A minibinder against a Pseudobdellovibrionaceae fumarylacetoacetase-like protein

The starting design is a 79-residue minibinder that sets three helices against its target, a fumarylacetoacetase-like C-terminal domain-containing protein from Pseudobdellovibrionaceae.

Target sequence: MIRNIWAVGRNYAEHAKELGNEVPTEPMIFLKAGSTATLAAKELVVPAWMKEVHHEVELALQFDENLQIDEACIALDLTDRDKQNQLKSKGHPWTLAKSFKGATPLSAFFPVDDLEELKNLEIILKINGETRQMGNTNQMIFSLENLIEFVRQHFPVEPGDLLLTGTPAGVGPIRRGDALEAEIVGKMKHQWLAR

Starting design: VEFKGDFSPEEKELVEQMFKMNGGDTPEQIAQRVENILEAAKEEARRDGADSEDAEDDAEFIALLERMLAVMRKYIASQ

The predicted pose of the binder on its target:
């Protein structure tokens, strides 16, 4: 059972522009409820009352019984972007924008024997056959080890928890009827139909 | 962190921050990651275009990454 989903913002170049000419000192971590996770489903839900739901394809790491990483998957960090912008403008927590029902579609998991296996992987999201996001894990601002150590140090990480490691450039809206295909090249591919 | 050779206070602070961001990485791994991020930032700037609203922010970020890479390479060479 996934109890907690720890997620990092601004871990790829697109969002790093907000840093200007300053070196970031620590990752920006937020929480998604574990109950938002949907394991390897054929469909994902775009709630009708949300003005604009955005995709964010990410490498997700899972903590084992020893709080080590032994499996990973593709995650979509679905975001109510309109609500998130309102919350950001007021300095409010992002929970309403990030932790809605079905907000974390997952692929099946693949085994990880060594974190080095994850440090040069292409991450791709296509919608209706067109590439919408593409990046490589070797472009992360914070290393996987830094992210893992940071969340273990600051948060009550439990066995089965996920760490979402950030999303590459190209985030944008999902529409009902969209066919989504996410791939971590050489590791995992998964398809969803947006409803 | 031990510095060998002439490093300004600004350069020392930059190296120290890069080690903090990249715990567990060697200096060479850090330099490679900064280079990968720099390549991605340059590609994003080309997609945005010189006349885009983001052009100044793109240029500032690229300049920061170039400084980081240069200082880390200087550190590596001094060891």
């Amino acid at each position: 059972m996934i109890r907690n989903i720890w997620a990092v913002g601004r871990n790829y170049a697109e969002h790093a522009k907000e840093l200007g000419n300053e070196v970031p000192t620590e990752p920006m971590i937020f929480l998604k409820a574990g109950s938002t996770a949907t394991l390897a489903a054929k469909e994902l839900v775009v709630p009708a009352w949300m003005k604009e739901v955005h995709h964010e394809v990410e490498l997700a790491l899972q903590f084992d019984e020893n709080l080590q990483i032994d499996e990973a998957c593709i995650a979509l960090d679905l975001t109510d972007r309109d609500k998130q912008n309102q919350l950001k403008s007021k300095g409010h927590p992002w929970t309403l924008a990030k932790s809605f029902k079905g907000a974390t579609p997952l692929s099946a998991f693949f085994p990880v024997d060594d974190l080095e296996e994850l440090k040069n992987l292409e991450i791709i999201l296509k919608i209706n056959g067109e590439t919408r996001q593409m990046g490589n894990t070797n472009q992360m601002i914070f290393s996987l080890e830094n992210l893992i150590e940071f969340v273990r140090q600051h948060f009550p990480v439990e066995p089965g928890d996920l760490l979402l490691t950030g999303t590459p450039a190209g985030v944008g809206p999902i529409r009902r009827g969209d066919a989504l295909e996410a791939e971590i090249v050489g590791k995992m591919k998964h398809q969803w139909l947006a409803r | 962190v031990e510095f060998k050779g002439d490093f300004s206070p600004e350069e020392k602070e930059l190296v120290e921050q890069m080690f903090k961001m990249n715990g567990g990485d060697t200096p060479e791994q850090i330099a490679q990651r900064v280079e990968n991020i720099l390549e991605a930032a340059k590609e994003e700037a080309r997609r945005d275009g010189a006349d885009s609203e983001d052009a100044e922010d793109d240029a500032e970020f690229i300049a920061l990454l170039e400084r980081m890479l240069a200082v880390m390479r200087k550190y590596i060479a001094s060891q």

On binder helix 1, Met21 rests against target Val23, Pro24 and Phe142. Helix 2 lays Asn36, Ile37 and Ala40 along the target stretch from Asn138 to Ile141. On helix 3, Phe61 and Leu64 cover parts of the target helix and loop between Ala13 and Val23. Binder Glu44, Asp48 and Asp58 form salt bridges with target Lys17. All structures here are computed, and each effect on binding is a judgement drawn from the modelled interface, not a measurement.

1. Asp48→Glu, in helix 2, leaves predicted binding unchanged. The aspartate pairs with target Lys17, whereas the longer glutamate finds no lasting partner. That salt bridge seems dispensable, perhaps because other binder acids serve the same lysine. The starting design is retained.

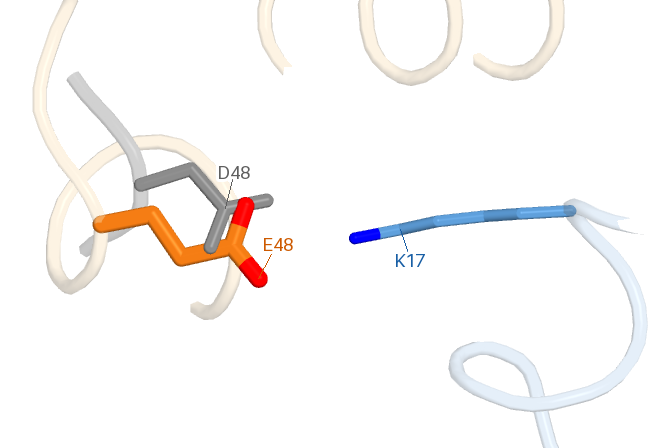
Binder Asp48→Glu beside target Lys17, with the old side chain in gray, the new one in orange and the target in blue. The close-ups each come from a single predicted structure, whose polar contacts are dashed; the description keeps to bonds found in a majority of the models.

2. With Gln29→Asn and Arg33→Ser together in helix 2, predicted affinity falls. Binder Gln29 only grazes target Glu116, while Arg33 lies against target Ser143. The mutant cannot be placed reliably on the target, so there are no new contacts to interpret. Losing the reach of arginine is a plausible cause, but neither swap is tested alone. Both are dropped.

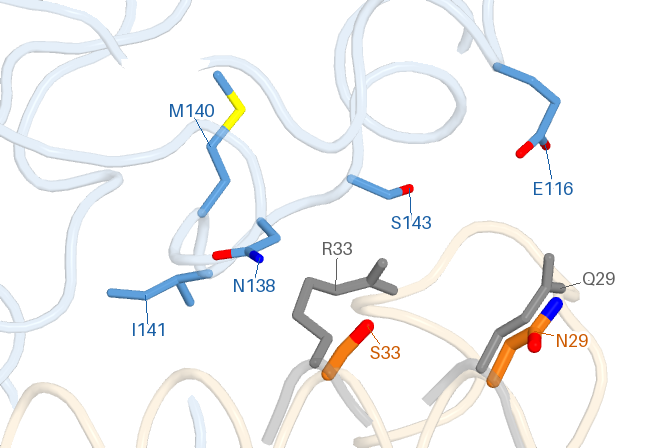
Binder Arg33→Ser and Gln29→Asn, with target Glu116, Asn138, Met140, Ile141 and Ser143.

3. Ile37→Val in helix 2 and Phe61→Met in helix 3 have a neutral predicted effect. Valine stays against target Ile141 but exchanges Gln139 for Ala13. Methionine keeps the ring's contacts with target Ala16 and Lys17 and gives up Ala13. Both positions remain hydrophobic, so each swap may be harmless, or a gain may cancel a loss. The mutant is not carried forward.

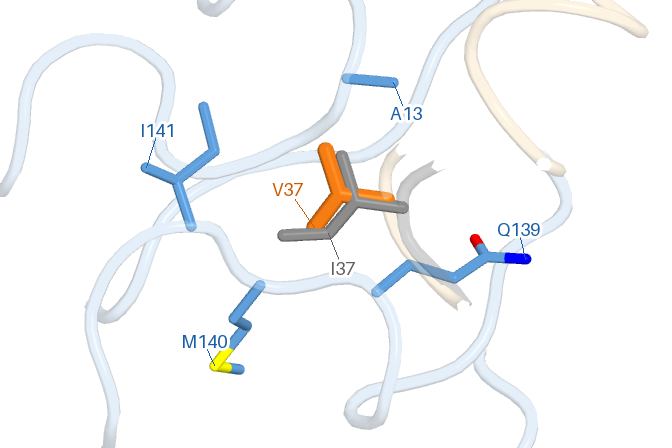
Binder Ile37→Val among target Ala13, Gln139, Met140 and Ile141.

4. Asp25→Tyr, in the loop after helix 1, comes with Asp58→Tyr in helix 3, and predicted binding is improved. Binder Asp25 sits near target Glu145, where like charges should repel. Tyrosine removes that charge, hydrogen-bonds to target Lys119 and lies against both it and Ser143. Binder Tyr58 trades a salt bridge with target Lys17 for contact with Ala16, and binder Arg33 gains a hydrogen bond to the backbone of target Met140. Position 25 offers the clearer chemical explanation, though this mutant cannot separate the swaps. It becomes the best design so far.

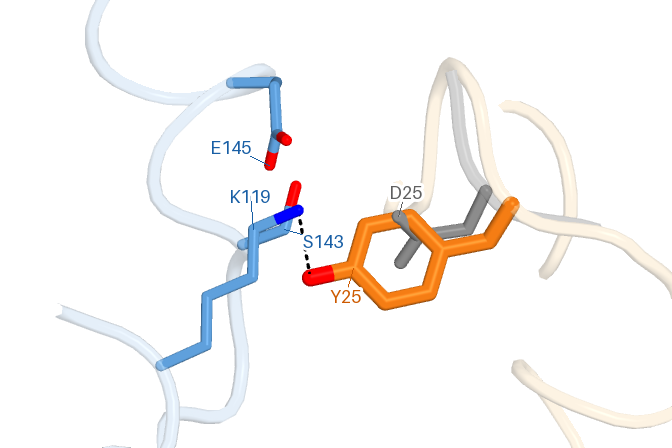
Binder Asp25→Tyr with target Lys119, Ser143 and Glu145.

5. Ile37→Val is now made alone, and predicted affinity rises. Shorter by a methyl group, valine keeps target Gln139 and Ile141 and lets go of Met140. Over on helix 1, binder Gln17 gains hydrogen bonds to the backbone of target Pro24 and Thr25, suggesting that the smaller side chain lets the binder settle differently. In mutant 3, either Met61 or the absence of the new tyrosines may have hidden this benefit. Val37 is kept.

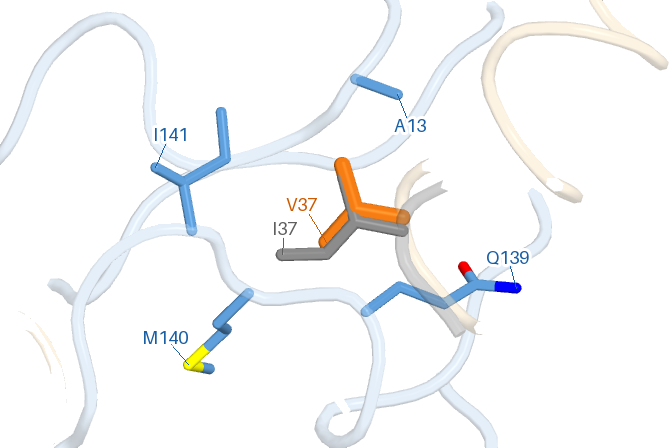
Binder Ile37→Val, shown with target Ala13, Gln139, Met140 and Ile141.

6. The predicted effect of Ala40→Lys, in helix 2, is negative. Lysine retains alanine's contact with target Gln139 and also reaches Ala13, so lost contacts do not explain the result. A long, charged side chain may be costly to shield from water where a methyl group suffices. Ala40 stays.

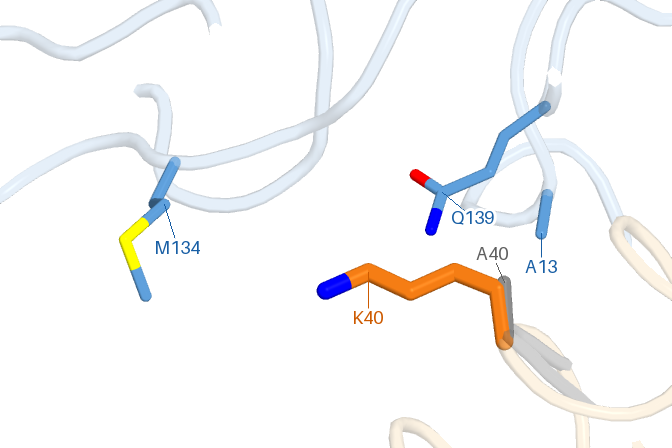
Binder Ala40→Lys near target Ala13, Met134 and Gln139.

7. Pairing Met21→Val in helix 1 with Glu44→Met in helix 2 makes predicted affinity fall sharply. Valine keeps target Phe142 and the backbone hydrogen bond with Ser143, but shifts from Pro24 to Thr25, and binder Gln17 loses its bonds to that target loop. Met44 makes fuller contact with target Glu14 and Ala169, which glutamate only brushes. Short, branched valine may be a poor substitute for flexible methionine, although either swap could contribute. Neither is kept.

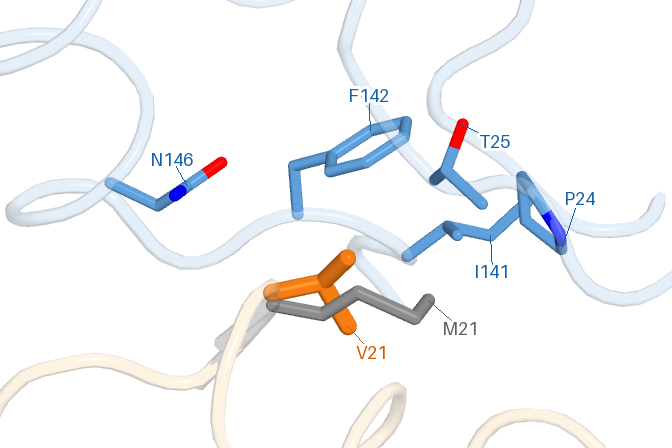
Binder Met21→Val with target Pro24, Thr25, Ile141, Phe142 and Asn146.

8. After Glu44→Gln and the reversion Tyr58→Asp, predicted binding is unchanged. Glutamine rests against target Glu14, and binder Ala40 loses touch with target Gln139. Binder Tyr58 by now only skims target Glu14 and Lys17, and aspartate holds no stable contact in its place. This hints that Tyr25 matters more in mutant 4, though Gln44 could be masking a loss. The best design so far keeps Glu44 and Tyr58.

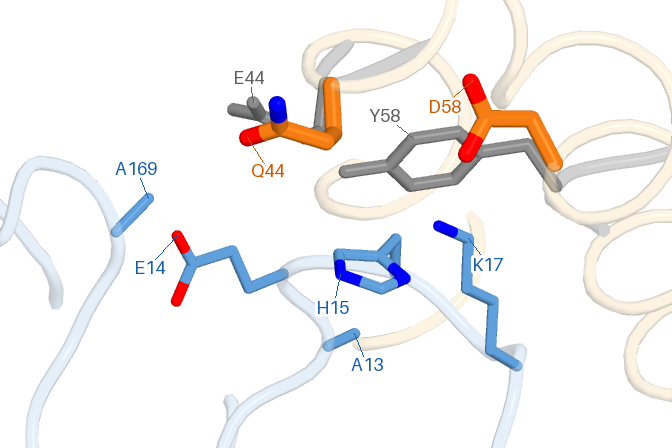
Binder Glu44→Gln and Tyr58→Asp, with target Ala13, Glu14, His15, Lys17 and Ala169.

9. Met21→Phe reduces predicted binding. The ring meets target Thr25, Phe142 and Asn146, but the contact with Pro24 and the backbone bonding to Ser143 disappear. Binder Leu14 also leaves target Val23, and binder Gln17 again loses its hydrogen bonds. Hydrophobicity alone appears insufficient, as a rigid ring probably unseats helix 1 where methionine can bend to fit. The swap is dropped.

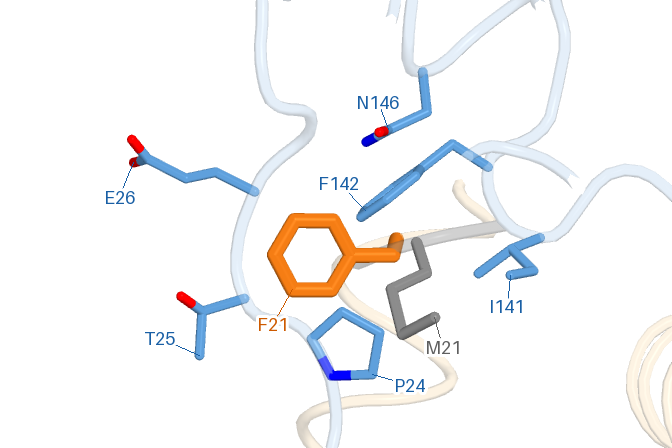
Binder Met21→Phe among target Pro24, Thr25, Glu26, Ile141, Phe142 and Asn146.

10. Met21→His together with the reversion Val37→Ile has a negative predicted effect. Histidine hydrogen-bonds to the backbone of target Pro24 and Thr25, taking over from binder Gln17, but gives up target Phe142 and Ser143. Binder Leu14 loses target Val23, while Ile37 regains target Met140. Mutant 5 already favors valine at 37, so histidine cannot take all the blame. Still, every replacement tried for Met21 coincides with loss of the Gln17 bonds. Met21 and Val37 remain.

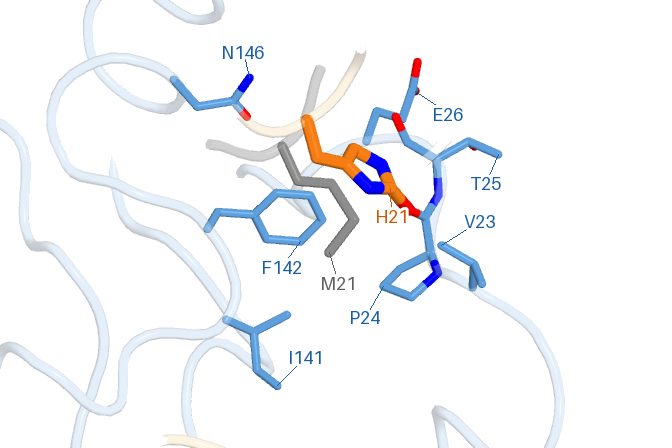
Binder Met21→His with target Val23 to Glu26, Ile141, Phe142 and Asn146.

11. With Gly23→Ala, in the loop after helix 1, predicted affinity rises sharply. The backbone hydrogen bond to target Ser143 survives, and alanine adds contact with Glu145 and Asn146 on the adjoining target helix. Farther away, binder Glu44 bonds to the backbone of target Glu14, while binder Glu60 and Phe61 meet target Gly20 and Lys17 respectively. The added methyl probably fills a small gap and may stiffen the loop, helping to seat the whole binder. This is the new best design so far.

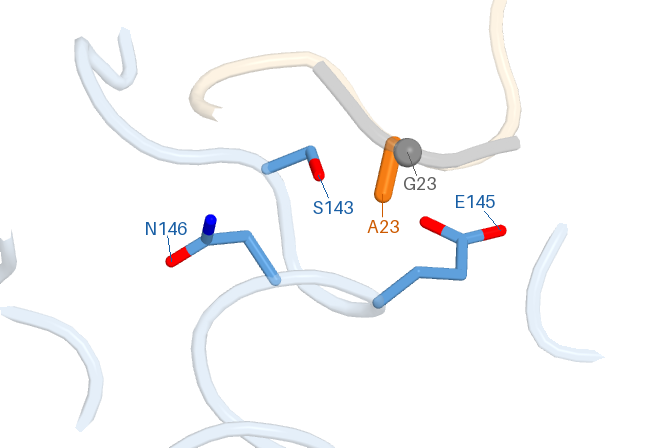
Binder Gly23→Ala beside target Ser143, Glu145 and Asn146.

12. Glu44→Gln is combined with Glu60→Arg in helix 3, and predicted binding is greatly reduced. Glutamine still touches target Glu14 but loses the hydrogen bond to its backbone and the contact with Ala169. Arginine leaves target Gly20 to hydrogen-bond with Asn21, while binder Tyr58 and Phe61 come away from target Lys17. Gln44 is tolerated in mutant 8, where there is no such backbone bond to lose, so the damage may reflect the new setting, Arg60 or both. Neither swap is adopted.

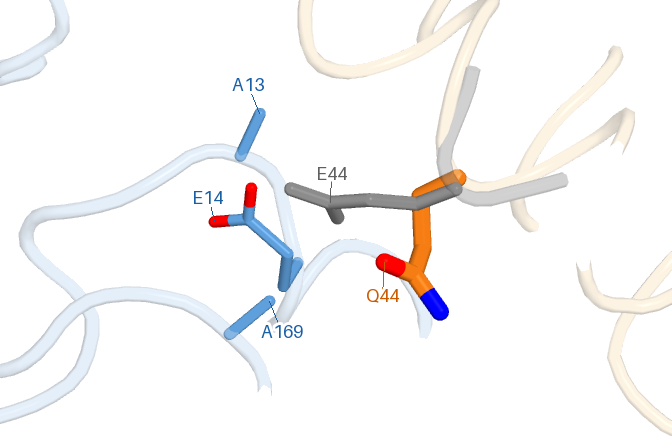
Binder Glu44→Gln with target Ala13, Glu14 and Ala169.

13. For Val37→Leu with Glu60→Arg, the predicted effect is negative. Leucine keeps target Ile141 but moves from Gln139 to Ala13, and arginine again trades target Gly20 for Asn21. Binder Glu44 loses its backbone bond, and binder Asp54 and Tyr58 no longer lie against target Lys17. The result fits a preference for a small side chain at 37, but Arg60 is just as plausible a cause. The mutant is set aside.

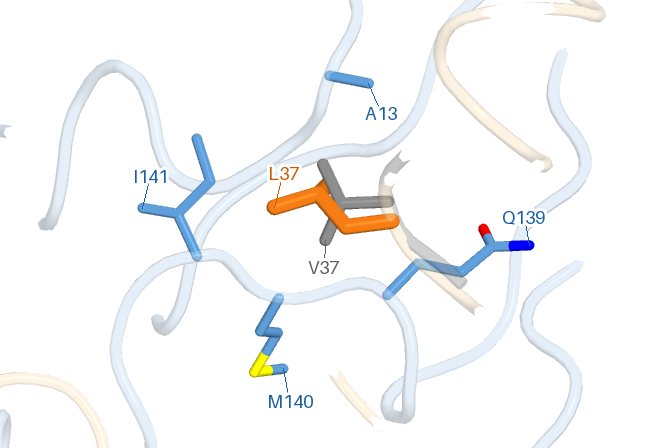
Binder Val37→Leu among target Ala13, Gln139, Met140 and Ile141.

14. Glu44→Arg alone makes predicted affinity fall. Glutamate's hydrogen bond to target Glu14 and close fit with Ala169 give way to glancing contact with those residues and Gly170. Helix 3 rearranges its contacts too, gaining some at target Ala16, Leu19 and Glu22 while binder Tyr58 and Phe61 lose target Lys17. A long, positive side chain may be poorly suited to a site near that lysine. Glu44 stays.

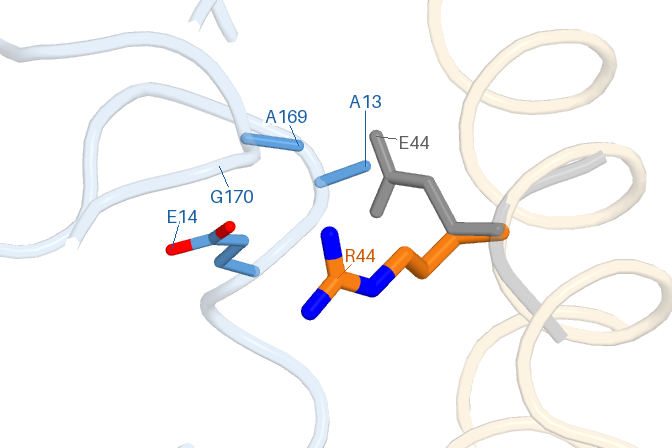
Binder Glu44→Arg near target Ala13, Glu14, Ala169 and Gly170.

15. Predicted binding is reduced by Lys20→Glu, in helix 1. Either residue hydrogen-bonds through its backbone to target Asn146, so the direct contact offers no explanation. However, binder Gln17 loses its hold on target Pro24 and Thr25, despite new contacts along helix 3. The charge reversal may shift helix 1 against a surface that includes the acidic target Glu26 and Glu145. Lys20 is retained.

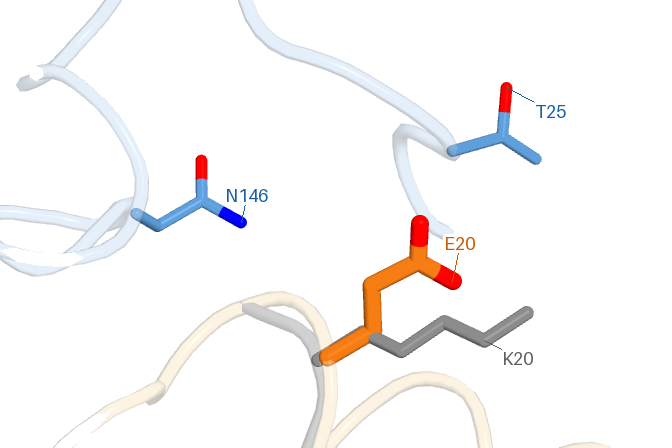
Binder Lys20→Glu with target Thr25 and Asn146.

The best design overall is mutant 11, which carries Gly23→Ala, Asp25→Tyr, Ile37→Val and Asp58→Tyr. Its predicted binding is greatly improved over the start, and its interface is modelled with confidence.

Final design: VEFKGDFSPEEKELVEQMFKMNAGYTPEQIAQRVENVLEAAKEEARRDGADSEDAEDYAEFIALLERMLAVMRKYIASQ

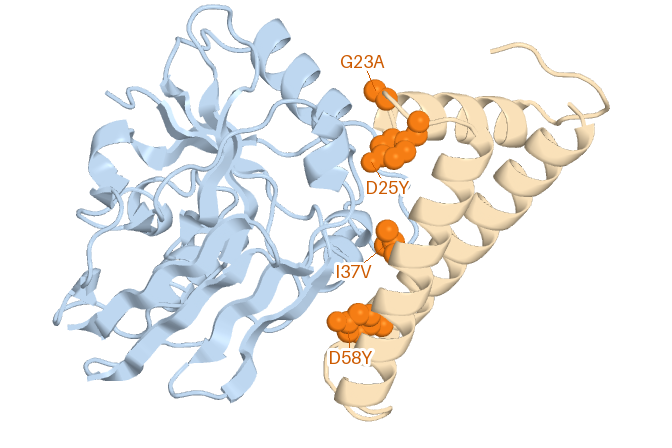
The whole final complex, with the target in pale blue, the binder in pale orange and the side chains that differ from the start as orange spheres.

The predictions favor a binder whose helix 1 and following loop fit closely against target Val23 to Thr25 and Phe142 to Asn146. That means flexible, hydrophobic Met21, Gln17 positioned to bond with the target backbone, and lysine over glutamate at 20. In the loop, they strongly favor alanine over glycine at 23 and, less certainly, tyrosine over an acid at 25, near target Glu145.

On helix 2 they favor compact Val37 and Ala40 against target Gln139, Glu44 at the backbone of target Glu14, and probably the long Arg33. On helix 3, hydrophobic Phe61 and Leu64 cover the target between Ala13 and Val23, though neither is tested alone, and positions 48 and 58 appear more forgiving. The swaps to avoid are rings or short branches at 21, extra bulk at 37, and long positive side chains at 40, 44 and possibly 60.